The target is FlaF, a regulatory protein of flagellar biosynthesis from Rhodobacterales. Its binding site is a mostly helical surface, where aromatic and aliphatic side chains lie among charged ones and a pair of histidines.

Target sequence: MTMQNLARTAYSQPLAPSRSPRSLEYDLLARASQCLRLGWEHRSSNFASLARALQDNNALWATLAADVAEQGNGLPAPLRANLFYLYEFTQHHSRRVLSGDAGVDVLIDINTSVMRGLRGEPGGCG

Starting binder, a 117-residue nanobody: QLQLVESGGGLVQAGGSMRLSCAASGFVRILIMGWHRQAPGKQRELVAKINDDLPEYDDSVKGRFTISRDNTKNTVYLQMNSLKVEDTAVYYCAALYLSGDVFYWYWGQGTQVTVSS

Folding the sequences together gives this model.
């Protein structure tokens, strides 16, 4: 539903330039990470913003995990092999953040690692 | 830099108990740790994993095996009770971790567990 809604939004924009699936996923991960960082930073005065950021990040990950079998999504093979496990981790860790038992740093680090993989920079650019 | 060291395998009689240990070193962030096993002629299969504080088990070992994690030592343990001959396999420690900009399941060398009737 969430990815389908985002695709419909991008698809329905008239005259908007077409984006590759990897570019869209990169932008979504970057936005999710920014919202996590800001929500965490202001969590004492605006907990609802943190909760929303976590919910949106989880929805993105559910969509990424659901796309694991699609060959057209452009994700590198090693990343696709790990997407389901990263989704499971993200889901559980988000509940711990909401309960006050954990921070968001690892979620942002995971997103950052996936974003680098989407650009074709899997740590082999040395 | 990344290293997983298994210990605790060996020979045990059916009905017996054994504890496997896996110590991780050389990296900062481990997300999930667990154990897989491979019996002769079979594909490697998940036995148990622990995601932060949430254990998950294959149905064939539920109630007999317990996975636990010591975050202060980056070590995971697999307590195996009521062992059966079909538990005979090479047991591999595995970790999903982040090292800079790369994450993947990293595998240990494996330790043989043999259950005799």
């Amino acid at each position: 539903m969430t990815m389908q809604n985002l695709a419909r939004t991008a698809y329905s924009q008239p005259l908007a330039p077409s984006r590759s699936p990897r570019s869209l996923e990169y932008d979504l991960l970057a936005r999710a990470s920014q919202c996590l960082r800001l929500g965490w930073e202001h969590r004492s005065s605006n907990f609802a913003s943190l909760a929303r950021a976590l919910q949106d990040n989880n929805a993105l990950w559910a969509t990424l995990a659901a796309d694991v079998a699609e060959q057209g999504n452009g994700l590198p093979a090693p990343l696709r092999a790990n997407l389901f496990y990263l989704y499971e981790f993200t889901q559980h860790h988000s509940r711990r953040v909401l309960s006050g038992d954990a921070g968001v740093d690892v979620l942002i680090d995971i997103n950052t690692s996936v974003m680098r993989g989407l650009r074709g920079e899997p740590g082999g650019c040395g | 830099q990344l290293q997983l060291v298994e210990s605790g395998g060996g020979l045990v009689q059916a009905g017996g108990s054994m504890r496997l240990s896996c110590a991780a070193s050389g990296f900062v962030r481990i997300l999930i740790m667990g154990w897989h096993r491979q019996a002769p002629g079979k594909q490697r299969e998940l036995v148990a994993k622990i995601n932060d504080d949430l254990p998950e088990y294959d149905d064939s070992v539920k109630g007999r095996f317990t996975i636990s994690r010591d975050n202060t030592k980056n070590t995971v343990y697999l307590q195996m009770n009521s062992l059966k001959v079909e538990d005979t396999a090479v047991y591999y420690c595995a970790a999903l971790y982040l090292s800079g900009d790369v994450f993947y399941w990293y595998w240990g060398q494996g330790t043989q567990v043999t259950v005799s009737s």

Numbering runs sequentially along each chain and follows no antibody scheme. All structures and changes in binding here are computational predictions, and none has been confirmed by measurement.

At the start, the binder's CDR1 lays L31 and I32 across target Y85, F89 and I110, while R29 pairs with target D109. CDR2 meets a more polar stretch of the target that includes E88, H92, H93 and R96. CDR3 sets F103 among target L79, N82, L86 and S113, and rests L96 and W105 on target Y85. This is our first working design, meaning the best so far, on which each round builds.

Round 1 makes N51->Y/D52->Y/L98->F. Of the two, the working design and this variant, the better predicted binder is the working design, by far. Binder N51 normally hydrogen-bonds to the backbone of target E88, D52 engages target H93 and R96, and L98 leans on target D109. The variant cannot be placed reliably, so its contacts are unknown. Two bulky rings probably disrupt the polar fit of CDR2, though no single edit can be blamed.

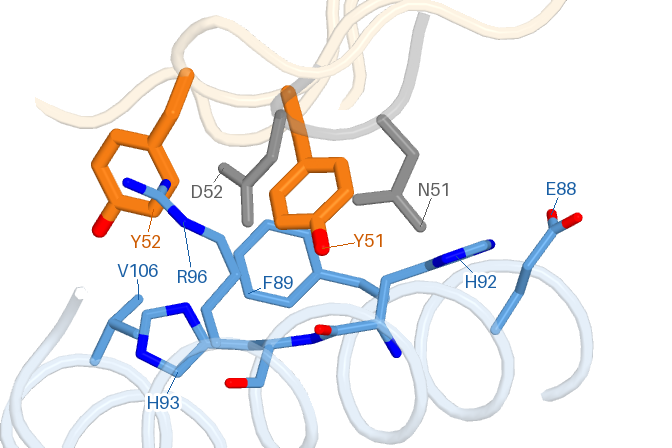
Binder edits N51->Y/D52->Y, with old side chains in gray, new ones in orange, and target residues including E88, H92, H93 and R96 in blue. These views use one predicted model apiece and draw its polar contacts as dashes; the discussion ignores those that don't recur across predictions.

Round 2 tries L54->Q, and predicted binding suffers. The binder's leucine lies against target H92, whereas the glutamine variant settles into no dependable pose. I infer that this histidine ring prefers a nonpolar neighbour here to a flexible amide.

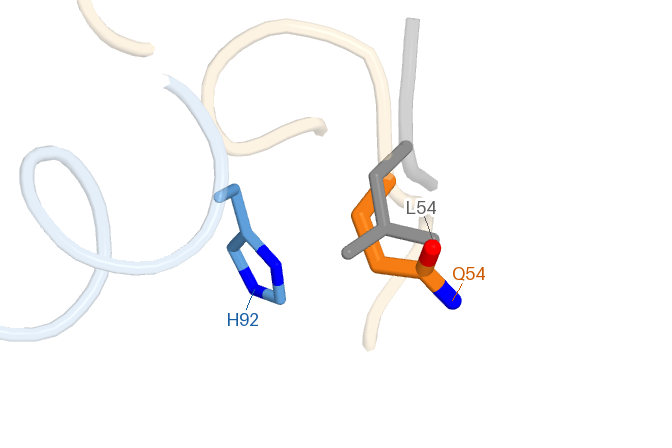
Binder edit L54->Q beside target H92.

In round 3, K49->M/N51->Y/F103->M appears to compromise modelled binding severely. The edits remove the charge that pairs with target E88, the amide that bonds to its backbone, and the ring that sits by target L79 and L86. Any of these losses could matter, and the modelled complex is too uncertain to show what replaces them.

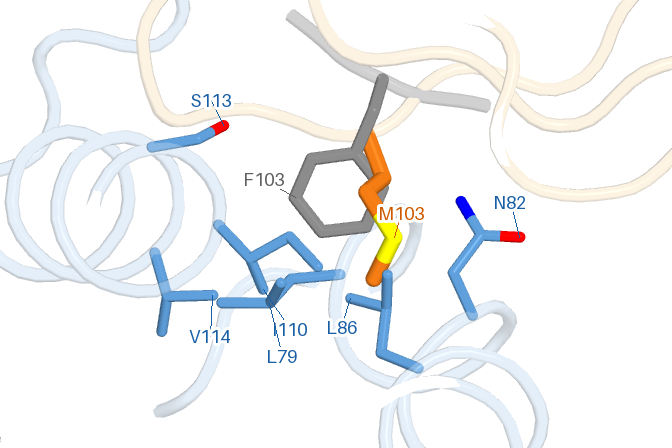
Binder edit F103->M, overlaid on the earlier design's pose, near target L79, N82, L86 and S113.

Round 4 puts I32->L/L98->R/F103->Y in the binder, which greatly weakens predicted binding to the target. In the working design I32 touches target Y85 and F89, L98 touches target D109, and F103 has partly hydrophobic surroundings. An arginine might in principle pair with D109, but no credible pose supports that. Altered branching, a new charge and an extra hydroxyl arrive together, so their effects cannot be separated.

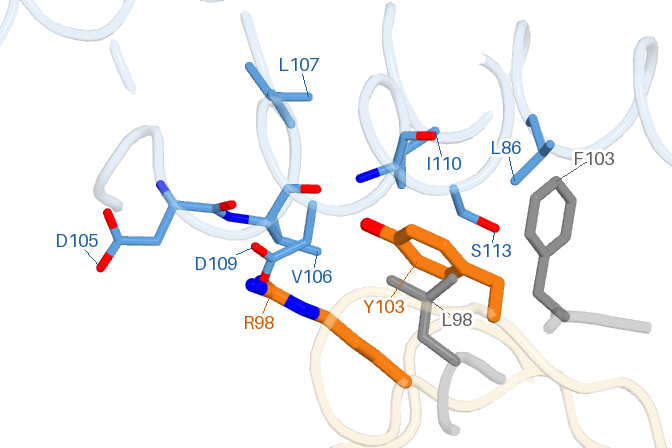
Binder edits L98->R/F103->Y, superposed on the earlier pose, with target L86, D109, I110 and S113.

Round 5 brings K49->D/D52->L/F103->L. Between this variant and the working design, the calculation strongly favors the working design. Binder K49 and D52 form salt bridges with target E88 and R96, respectively, and neither replacement can do so. The new geometry is unresolved, but an aspartate facing E88 would be expected to repel it.

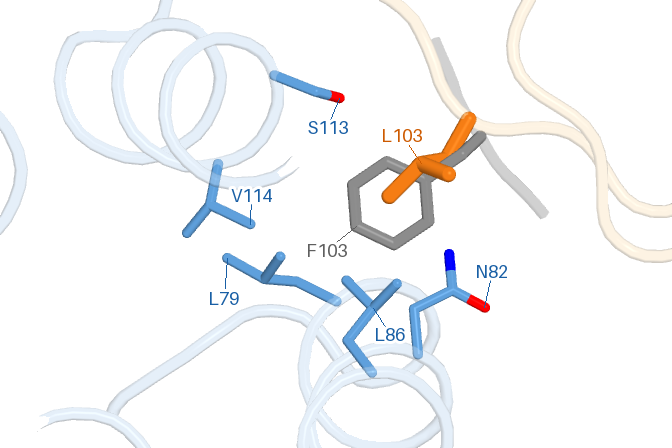
Binder edit F103->L among target L79, N82, L86, S113 and V114.

With D53->Y in round 6, computed binding suffers badly. Binder D53 hydrogen-bonds to target H92, and the tyrosine variant has no well-defined placement. Since the edit stands alone, the cost belongs to this position, perhaps through the lost bond or because the ring is too large.

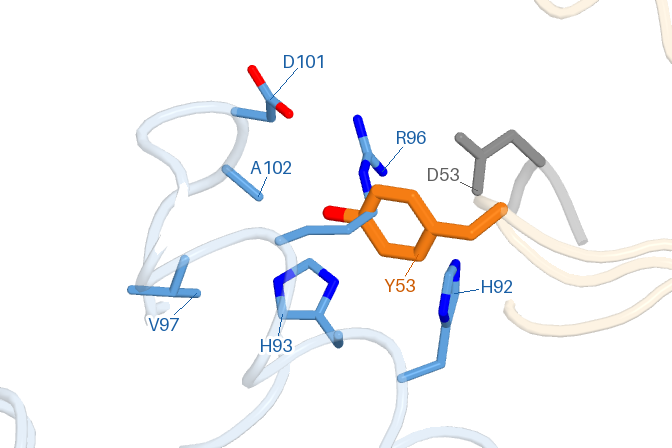
Binder edit D53->Y, laid onto the earlier pose, near target H92, H93 and R96.

Round 7, R29->F/Y104->F/W105->Y, appears to compromise predicted binding heavily. Binder R29 lies along target V106 and pairs with D109, W105 rests on target Y85, and Y104 has no lasting contact. Losing the salt bridge is a plausible cause, but with simultaneous edits and no trustworthy structure, that remains a guess.

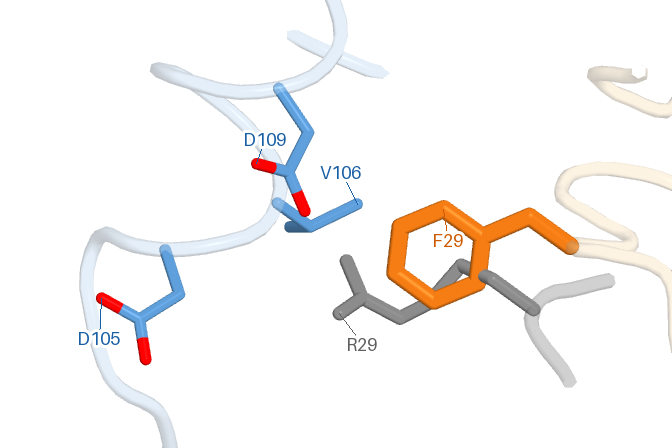
Binder edit R29->F with target D105, V106 and D109.

Round 8 introduces L54->S, which sharply weakens modelled binding. Serine has little surface to offer target H92 in place of the leucine, and the variant finds no convincing pose. Together with the glutamine result, this suggests that binder position 54 needs some nonpolar bulk.

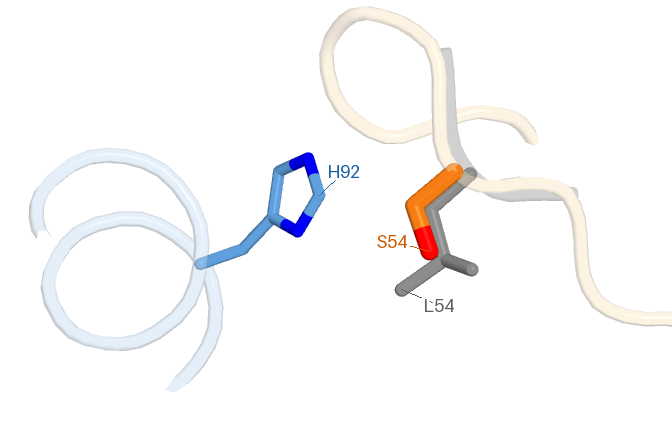
Binder edit L54->S next to target H92.

Round 9 makes D52->E. Of the working design and the variant, the better predicted binder is the variant. Glutamate keeps the hydrogen bond to target H93 and the salt bridge to R96, while its packing shifts from target H92 and R96 to F89, H93 and R96. The extra methylene seems to add useful reach without sacrificing the charge. E52 is carried forward.

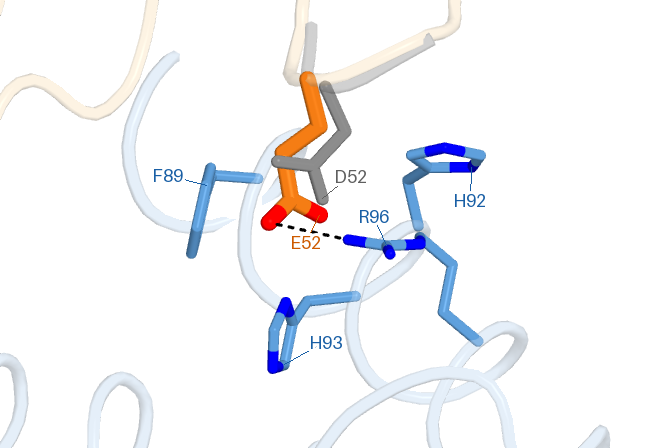
Binder edit D52->E with target F89, H92, H93 and R96.

On F103->R, in round 10, predicted binding improves. In the working design the phenylalanine now touches target N82, L86, I110 and S113, whereas the arginine holds no persistent contact. Binder L96 does gain packing against target L86, which may reflect a resettling of CDR3, but the contacts do not really explain the result. R103 joins E52 in the working design.

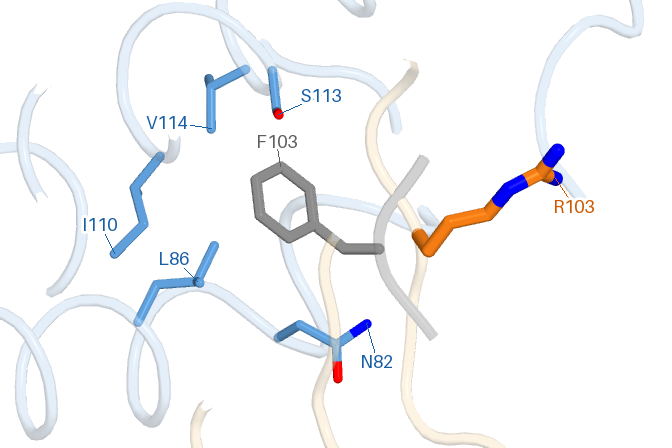
Binder edit F103->R with target N82, L86, I110, S113 and V114.

In round 11, R29->N/L31->F/G100->Q appears to cost a great deal of computed binding. Asparagine cannot keep the salt bridge to target D109, and phenylalanine may crowd the space that binder L31 fills by target F89 and I110. Binder G100 makes a backbone hydrogen bond to target R116, which a side chain could disturb by restricting the loop. These are only possibilities, as the variant has no reliable pose.

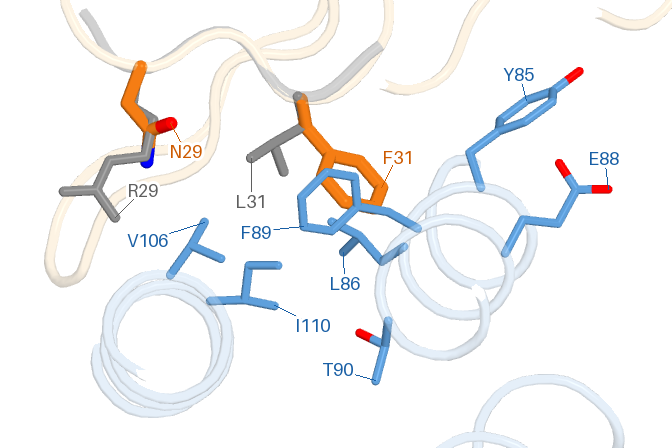
Binder edits R29->N/L31->F, overlaid on the earlier pose, near target F89, V106 and I110.

Round 12 places V102->G/R103->F/W105->M in CDR3, which greatly strengthens predicted binding. Binder V102 was resting on target S113, which the glycine only grazes. M105 keeps the tryptophan's contact with target Y85 but gives up its hydrogen bond to N82. The restored F103 nestles among target L79, N82, L83, L86 and V114, a more hydrophobic setting than it had before.

The round 9 design also had F103, so the ring's return cannot be the whole explanation. The smaller neighbours at 102 and 105 probably let it seat better, although neither is tested alone. All three edits are carried forward.

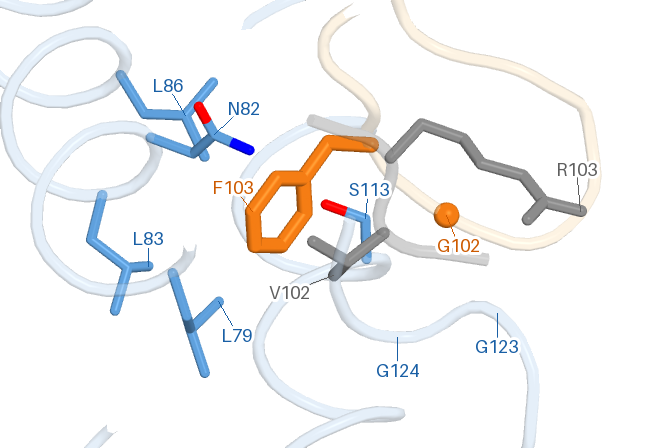
Binder edits V102->G/R103->F with target L79, N82, L83, L86 and S113.

Round 13 tests D101->G. Of the variant and the working design, neither is predicted to bind appreciably better. Binder D101 touches G123 in a target loop, while the glycine merely brushes target S113 and R116. The aspartate's starting salt bridge to R116 is already absent from the working design, which may be why it is dispensable. The working design keeps D101.

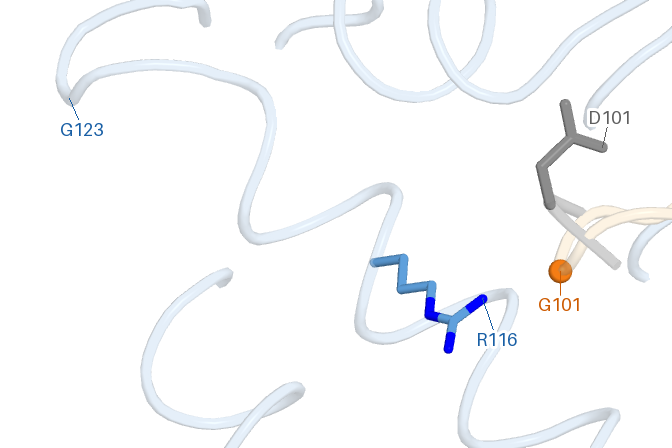
Binder edit D101->G near target R116 and G123.

As for G100->K/F103->M/Y104->W in round 14, modelled binding suffers. The lysine only skims target R116, without the glycine's backbone hydrogen bond. Methionine touches target L86, I110 and S113 but leaves L79, N82, L83 and V114. Binder Y104 had a glancing contact with target N82, and the tryptophan has no steady partner. Binder L98 also loses target I110. Poorer hydrophobic packing and the lost bond may both contribute, and the edits are dropped.

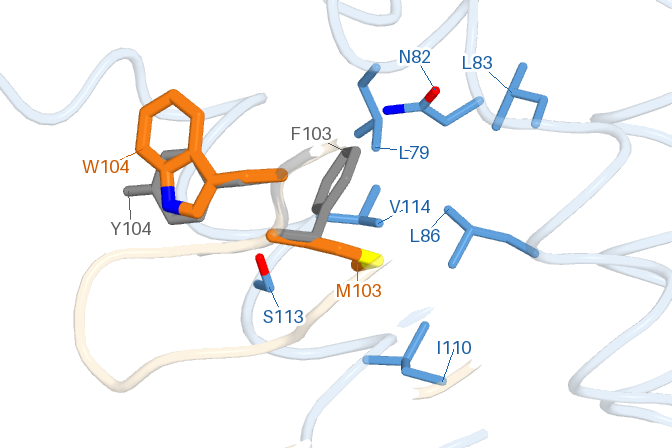
Binder edits F103->M/Y104->W with target L79, L83, L86, I110 and S113.

In round 15, L31->Q appears to compromise predicted binding severely. The leucine spans target F89 and I110, while glutamine retains only F89. Farther away, binder L98 loses target I110 and binder F103 loses target L83. A polar group in this hydrophobic patch thus seems to loosen packing in CDR3 as well as CDR1, and L31 stays.

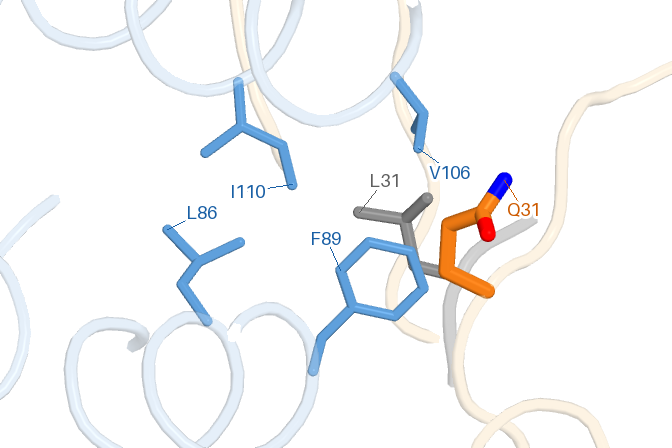
Binder edit L31->Q with target L86, F89, V106 and I110.

The best design overall is the one from round 12. It differs from the start by D52->E/V102->G/W105->M and is predicted to bind far better, with a confidently modelled interface.

Final sequence: QLQLVESGGGLVQAGGSMRLSCAASGFVRILIMGWHRQAPGKQRELVAKINEDLPEYDDSVKGRFTISRDNTKNTVYLQMNSLKVEDTAVYYCAALYLSGDGFYMYWGQGTQVTVSS

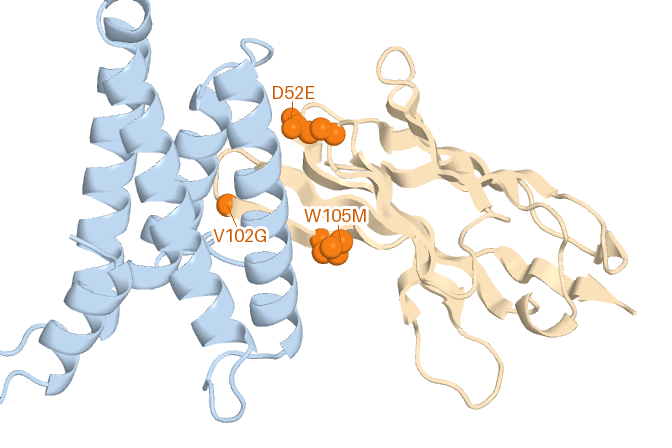
The whole final complex, with the target in pale blue, the binder in pale orange, and side chains that differ from the start as orange spheres.

Against FlaF, the predictions favor a hydrophobic centre bordered by matched charges. In the centre, binder L31 should stay nonpolar against target F89 and I110, with I32, L96, L98 and M105 completing the packing. Binder F103 does best against target L79, L83, L86 and V114 when accompanied by G102 and M105. Its value depends on that context, since arginine outranks it alongside V102 and W105.

Around target H92, H93 and R96, the models prefer a binder with glutamate at 52, aspartate at 53 and leucine at 54. The best design also keeps the salt bridges from R29 to target D109 and from K49 to target E88, plus the hydrogen bonds of N51 and G100, though these positions are only ever edited in combination. Binder position 101 tolerates glycine. The predictions argue against polar replacements at 31 or 54 and a bulky ring at 53 and, more tentatively, against a ring at 51 or removal of the paired charges.